The target is a YbaY family lipoprotein.

Target sequence: MRSFLAPLVMIPALMAAACTTSPEPSSDTTEVRVTATYRERIMLPPGHTLTVRIEDVSRADAPSRVLAETRQPLDGRAPPYAVTLSVPNDEIDSRFEYAARAEIRDAAGALRFTTDTRHSVLTRGASNSADIVMVGVR

Starting binder: SAEEVRARLRYILSFGNRANLEEYAEVIASPENRERALRILKEYMSPENYRRMLRAARRGPEGLRRFFRGEGGRELARRIREARRREQ

The two are predicted to dock like this:
């Protein structure tokens, strides 16, 4: 009589590493979605650039500070222009006020459109998005 | 340009930032911009505070910088920030 011993492969509880807690990814940034437009019924030639900024506007007695900025060529595209900015979480304080602003410059760097109104974001009940209607400048 | 000055001032005033007004004082006081700039600022001020600002402006940009650093600038900023709180 021959008994065949089945090989007992003890897979250590290492494969039951369901006990291994997956590291939770930490987010270093918060995204702000900005849609910028203008009311003028014009097409902008190639070479125009949209710049969108998120600024700390909390202080009356200190200059506003830029937290995040993005620039994109418009490439003849018509408004509205959608961008997303990533703001470092360590730059966001719930006691402070932040605002989005947008501007368009031509190929020579001359200002064509800009923000003239308040667009609060991130804190004090503001959303993480802004819909900006820029005003024309010459 | 005149439109650029208007837009910049309105943005600064939307938050009541007197430090940015102080930085912008040279443009505000310039002969080509002064009438328009002061008219925009008038919209955000009491009549008495506006008259104080006009007296300061007669001394050129430095007079305006002192006004924005001082009680006149503090009153301006407070008025704007109080109005913003009511909007919320």
């Amino acid at each position: 009589m021959r008994s065949f011993l089945a090989p007992l492969v003890m897979i250590p509880a290492l494969m039951a590493a369901a006990c291994t807690t997956s590291p939770e990814p930490s987010s270093d940034t918060t995204e702000v979605r900005v849609t910028a437009t203008y009311r003028e019924r014009i097409m902008l030639p190639p070479g125009h650039t949209l710049t969108v900024r998120i600024e700390d506007v909390s202080r009356a007695d200190a200059p506003s500070r830029v937290l995040a900025e993005t620039r994109q060529p418009l490439d003849g595209r018509a408004p509205p222009y959608a961008v997303t900015l990533s703001v470092p979480n360590d730059e966001i304080d719930s006691r402070f006020e932040y605002a989005a602003r947008a501007e368009i410059r031509d190929a020579a760097g001359a200002l064509r459109f800009t923000t003239d109104t308040r667009h609060s974001v991130l804190t004090r009940g503001a959303s993480n998005s802004a819909d900006i209607v820029m005003v024309g400048v010459r | 340009s005149a439109e650029e000055v208007r837009a910049r001032l309105r943005y600064i005033l939307s938050f009541g930032n007197r430090a940015n007004l102080e930085e912008y004082a040279e443009v505000i006081a310039s002969p080509e911009n002064r009438e328009r700039a002061l008219r925009i600022l008038k919209e955000y001020m009491s009549p008495e505070n506006y008259r104080r600002m006009l007296r300061a402006a007669r001394r050129g940009p430095e007079g305006l910088r002192r006004f924005f650093r001082g009680e006149g600038g503090r009153e301006l900023a407070r008025r704007i920030r109080e109005a913003r709180r009511r909007e919320q």

All structures here are predictions, and every effect on binding is judged from those computed complexes rather than measured.

## Candidate 1

What does E4R+S14G do to the starting binder? Predicted affinity falls sharply. Binder E4 originally rests against target L111 and V137, while the backbone of binder S14 hydrogen-bonds to target R118. Glycine keeps those backbone atoms but may loosen helix 1, which carries both positions. The candidate cannot be placed reliably on the target, so its new contacts are unknown.

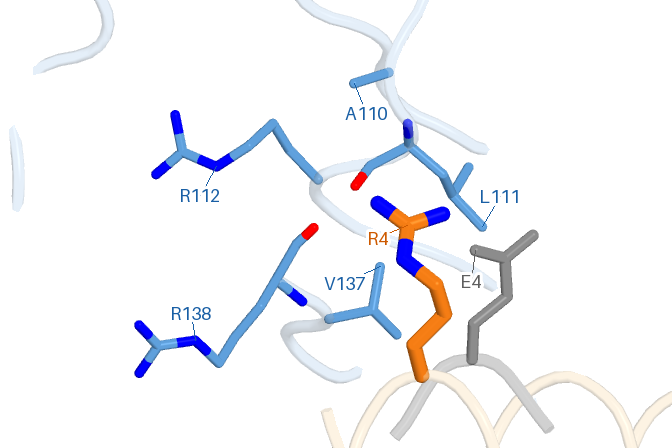
Binder E4R near target L111 and V137, overlaid on the earlier pose, with the old side chain gray, the new one orange and target residues blue. Throughout, dashed lines are the polar contacts of just the one model drawn; the text counts only contacts that most of the models share.

## Candidate 2

How does A7L+E87K fare? It is predicted to bind much more weakly, with no dependable docking arrangement. Binder A7 grazes the target around T114 and V135, where leucine may be too bulky. In helix 6, binder E87 forms a salt bridge with target R118, and lysine would face that arginine with a like charge.

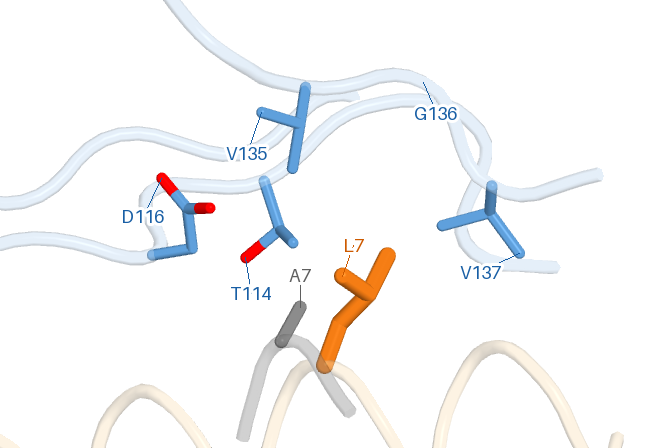
Binder A7L beside target T114, D116, V135 and V137.

## Candidate 3

What follows from E3T+R81W? Predicted affinity decreases greatly, and the binder's placement becomes uncertain. In the working design, E3 touches target V137, and binder R81 hydrogen-bonds to the backbone of target V57 and S58. A rigid tryptophan ring probably cannot reproduce the bonds that arginine offers this loop.

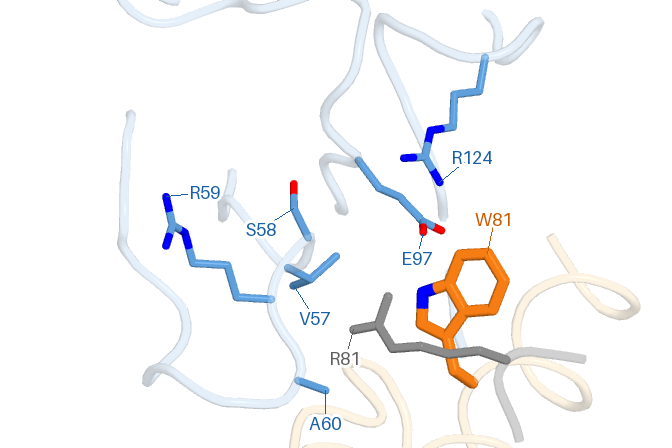
Binder R81W by target V57, S58 and A60, superimposed on the earlier pose.

## Candidate 4

Does Y11R+N20L help or hurt? The candidate is predicted to bind far more weakly. Binder Y11 hydrogen-bonds to target E55 and lies against target R101, T115 and D116, whereas binder N20 only brushes target P63 and S64. Arginine would put a positive charge near target R101, although without a trustworthy model of the new complex, repulsion is only an inference.

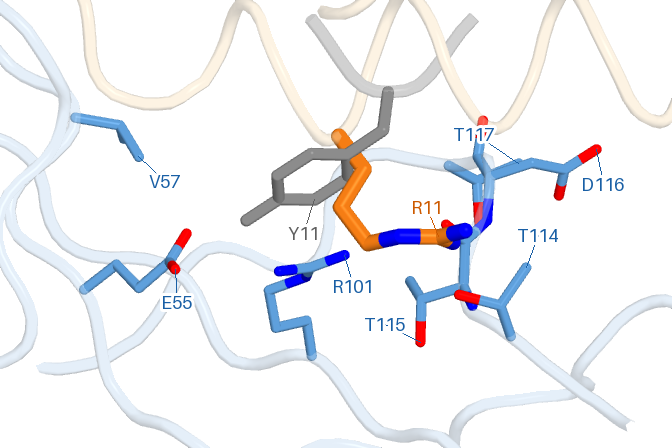
Binder Y11R among target E55, R101 and D116, laid over the earlier pose.

## Candidate 5

What happens with A7D+A77L? Predicted affinity falls steeply, and no clear binding mode emerges. Both binder alanines make only glancing contact, A7 with a patch that includes target D116, and A77 with target A60. Aspartate may be repelled by that acidic neighbor, and leucine may crowd the target loop.

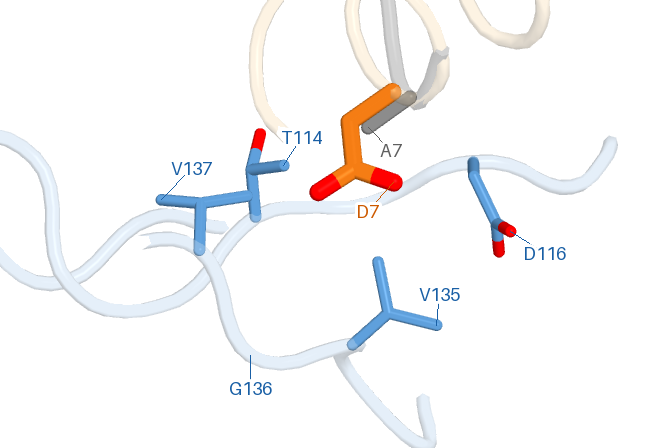
Binder A7D near target T114, D116 and V135, shown on the earlier pose.

## Candidate 6

How does the binder respond to R81K+R84F? Its predicted affinity decreases markedly, and its position on the target is unresolved. Both substitutions lie in helix 6. Lysine keeps the charge of binder R81 but lacks the forked tip that can bridge neighboring backbone oxygens. Phenylalanine cannot replace the salt bridge from binder R84 to target E97.

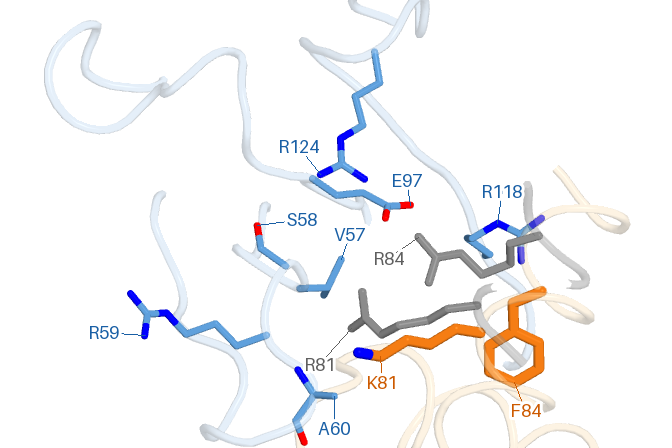
Binder R81K+R84F facing target V57, S58, E97 and R118, overlaid on the earlier pose.

## Candidate 7

Where does N17M+R84Y lead? Predicted affinity falls a long way. Binder N17, in the loop after helix 1, hydrogen-bonds to the backbone of target R59 and A62. Methionine has no side-chain donor for such bonds, and tyrosine lacks the charge that pairs binder R84 with target E97. Either loss could matter, but the new complex is too uncertain to tell.

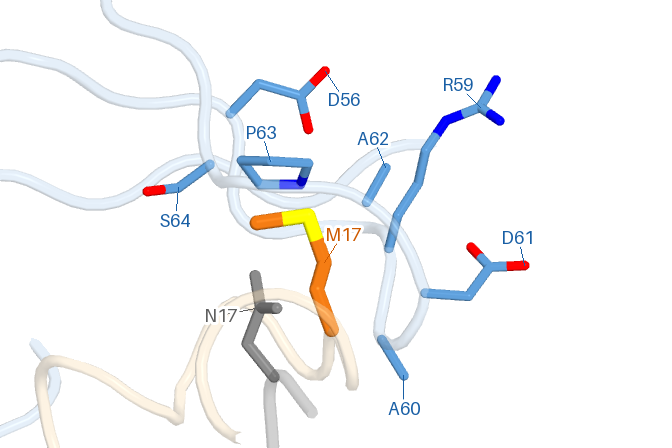
Binder N17M beside target R59, A60 and A62, superimposed on the earlier pose.

## Candidate 8

What is the effect of R81V+E87K? The binder is predicted to bind much more weakly and finds no convincing fit. Valine cannot supply the side-chain hydrogen bonds from binder R81 to target V57 and S58. Lysine reverses the charge facing target R118, so helix 6 plausibly loses its hold at both places.

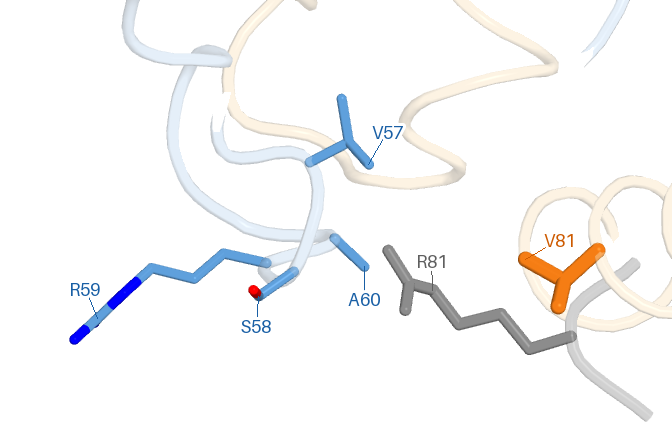
Binder R81V near target V57 through A60, laid over the earlier pose.

## Candidate 9

How does S14G+E87Q compare with the working design? Predicted affinity decreases sharply, leaving no reliable structure to inspect. Glutamine is about the size of glutamate but, being neutral, cannot form the salt bridge with target R118. Glycine may also unsettle the binder backbone that bonds to the same arginine.

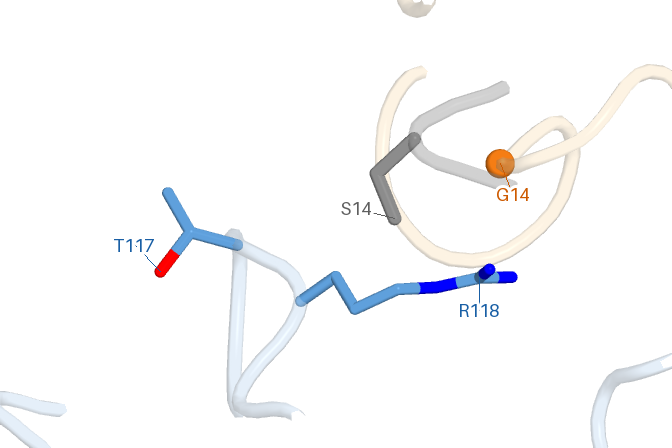
Binder S14G next to target T117 and R118.

## Candidate 10

What comes of R18Y+E23M? This pair is predicted to bind far more weakly, and the starting binder remains the working design. In helix 2, binder R18 touches target D61 and bonds backbone to backbone with target A60, while binder E23 meets target P63. Such contacts could in principle survive both substitutions, so they do not explain the result, and the new placement is uncertain.

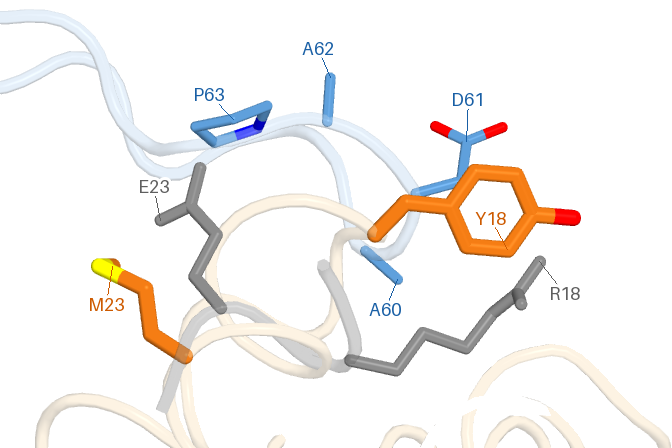
Binder R18Y+E23M along target A60 through P63, shown on the earlier pose.

## Candidate 11

What does F15T+N20H do? Predicted affinity rises sharply, and this becomes the working design. Binder F15 lies against target V57, E97, A99 and R118, and the smaller threonine keeps only V57 and R118. Where binder N20 hardly reached the target, histidine hydrogen-bonds to target E55 and rests on target S64.

Elsewhere, binder R8 gains a salt bridge with target E103 and a hydrogen bond to target T114, though it also nears the like charge of target R105. Hydrogen bonds from binder Y11, N17 and A19 to target E55, A62 and A60, respectively, are lost. Less bulk at position 15 and a longer polar reach at position 20 may let the binder seat better, but neither substitution is tested alone.

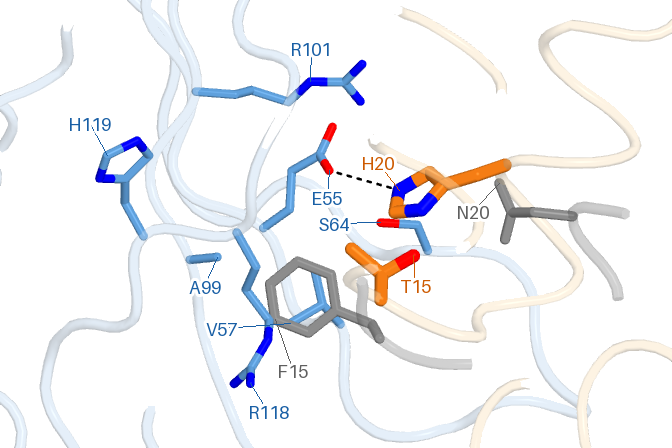
Binder F15T+N20H with target E55, V57, S64 and R118.

## Candidate 12

How does R18K+H20I fare on this new background? Predicted affinity falls greatly, and the complex is poorly defined. Isoleucine cannot make the hydrogen bond from binder H20 to target E55. Lysine preserves the charge of binder R18 but may not preserve its bond to the backbone of target D61.

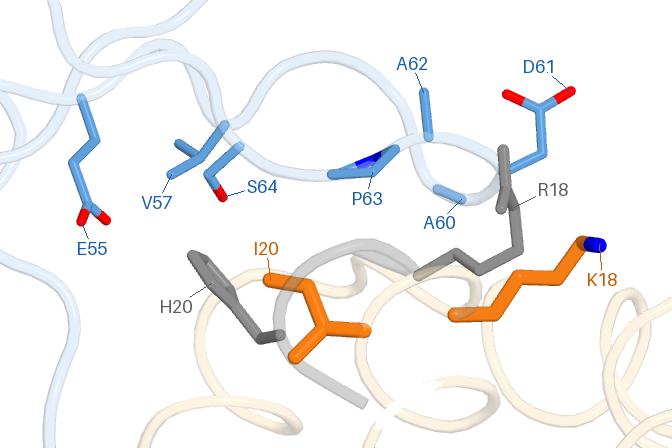
Binder R18K+H20I near target E55, A60, D61 and S64.

## Candidate 13

Which way does E4L+A7T move the prediction? The candidate is predicted to bind much more weakly, with no settled orientation. Leucine would seem to suit target L111 and V137, the nonpolar neighbors of binder E4, so the contacts offer no clear explanation. Branched threonine may fit helix 1 less well than alanine, or crowd the target near T114 and V135.

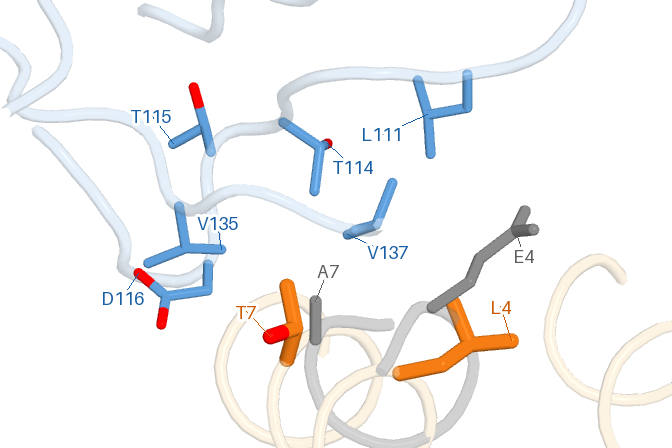
Binder E4L+A7T by target L111, T114, V135 and V137, overlaid on the earlier pose.

## Candidate 14

What results from Y11F+G16L? Predicted affinity decreases steeply, and the new contacts cannot be read reliably. Phenylalanine keeps the ring that binder Y11 lays against target R101 and T115 through T117, removing only the hydroxyl. Binder G16 skims target A60 from a loop, where leucine may add unwelcome bulk or resist a turn that glycine allows.

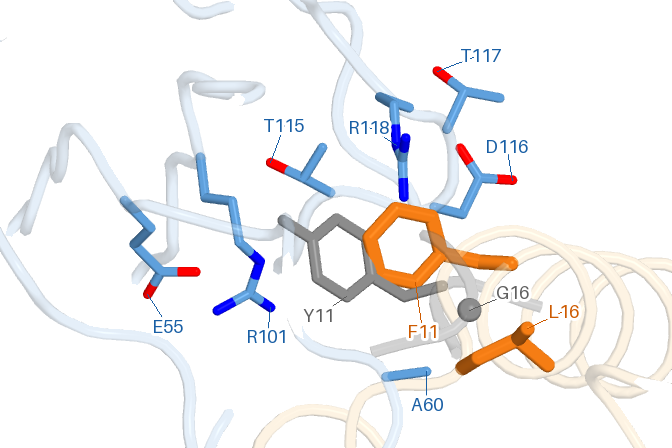
Binder Y11F+G16L with target E55, A60, R101 and D116.

## Candidate 15

Does S14G+E23A help or hurt? Predicted affinity falls by a wide margin, and no credible complex emerges. In the working design, binder S14 touches target T117 and hydrogen-bonds with target R118, and binder E23 now forms a salt bridge with target R101. Alanine cannot keep that bridge. Every candidate containing S14G fares badly, though always alongside another substitution.

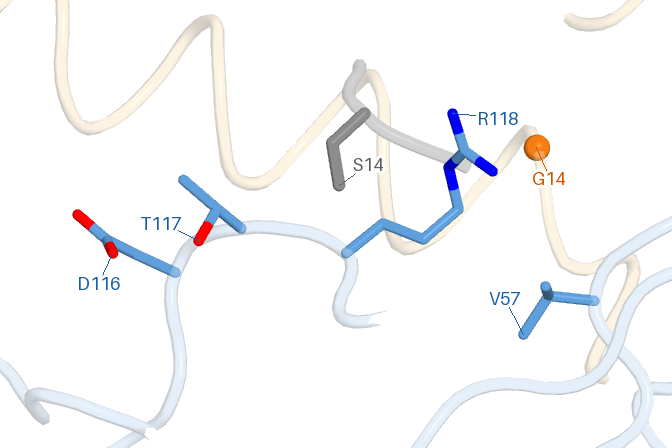
Binder S14G beside target D116, T117 and R118, superimposed on the earlier pose.

## Candidate 16

What changes with R10S+Y11L? The binder is predicted to bind far more weakly. The salt bridge from binder R10 to target D116 gives way to a hydrogen bond between serine and that residue's backbone. Binder L11 retains tyrosine's backbone bond and contact with target D116 but loses target R101, T115 and T117.

Binder E3, S14 and H20 also lose their packing against target V137, T117 and S64, respectively. The shorter side chains appear to leave the wider interface less snug.

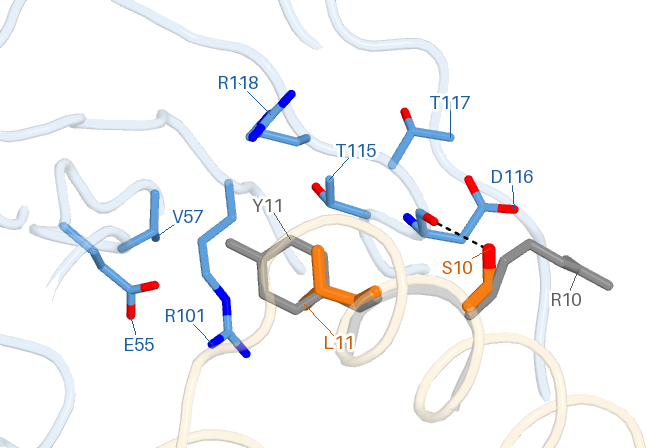
Binder R10S+Y11L facing target R101, T115, D116 and T117.

## Candidate 17

How does R10I+S14E turn out? Predicted affinity decreases greatly, and the docking is ambiguous. Isoleucine removes the positive charge that binder R10 offers target D116, while glutamate adds bulk and negative charge near target T117 and R118. Helix 1 may therefore match this stretch poorly in both shape and charge.

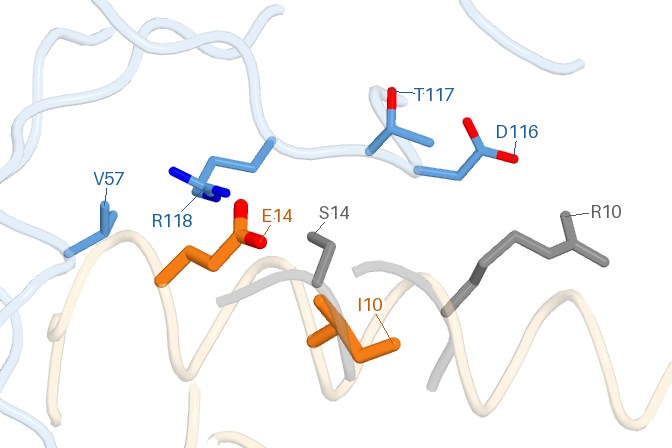
Binder R10I+S14E near target D116, T117 and R118, laid over the earlier pose.

## Candidate 18

What is the effect of S1F+T15L? Predicted affinity increases, and the working design takes both substitutions. Binder position 1 makes no lasting target contact as either serine or phenylalanine. Binder L15 touches target V57 and R118 as threonine did, and may better suit the valine and the nonpolar stem of the arginine, although its contribution is not isolated.

Binder Y11 and N17 regain their hydrogen bonds to target E55 and the A62 backbone, and binder A19 settles against target A62. In exchange, binder R8 loses its bonds to target E103 and T114, and binder R10 no longer presses against target D116.

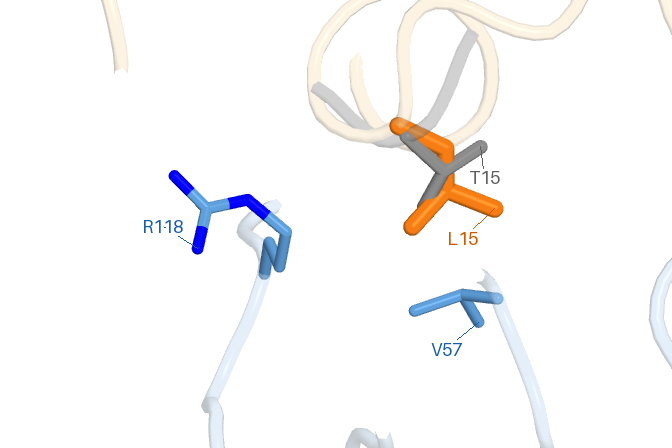
Binder T15L with target V57 and R118.

## The resulting design

The best design is candidate 18, which differs from the start by S1F+F15L+N20H. It is predicted to bind much more tightly than the starting binder, and its interface is modelled with confidence.

Final binder: FAEEVRARLRYILSLGNRAHLEEYAEVIASPENRERALRILKEYMSPENYRRMLRAARRGPEGLRRFFRGEGGRELARRIREARRREQ

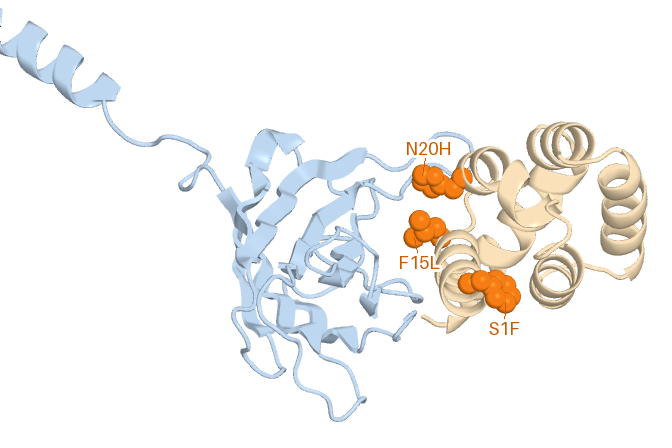
The whole final complex, with the target pale blue, the binder pale orange and the side chains changed by S1F+F15L+N20H as orange spheres.

## What this target wants

Along binder helix 1, the predictions favor a tyrosine at position 11 that bonds to target E55 and covers target R101 and T115 through T117. They also favor a small alanine at 7, serine at 14 against target T117 and R118, and leucine at 15 against target V57 and R118. Binder E3 and E4 extend the contact to target V137.

The target loop from V57 to S64 appears to call for side chains that can hydrogen-bond to its backbone, supplied here by binder N17, H20 and R81. Binder R18 and A19 lie along the same loop, and binder R84 provides a positive partner for target E97.

The predictions argue against larger residues at binder position 7, glycine or glutamate at 14, nonpolar residues at 17 or 20, replacing Y11 or R81, and removing the charges at 4, 10, 23, 84 or 87. Because all substitutions come in pairs, each preference at a single position remains an inference.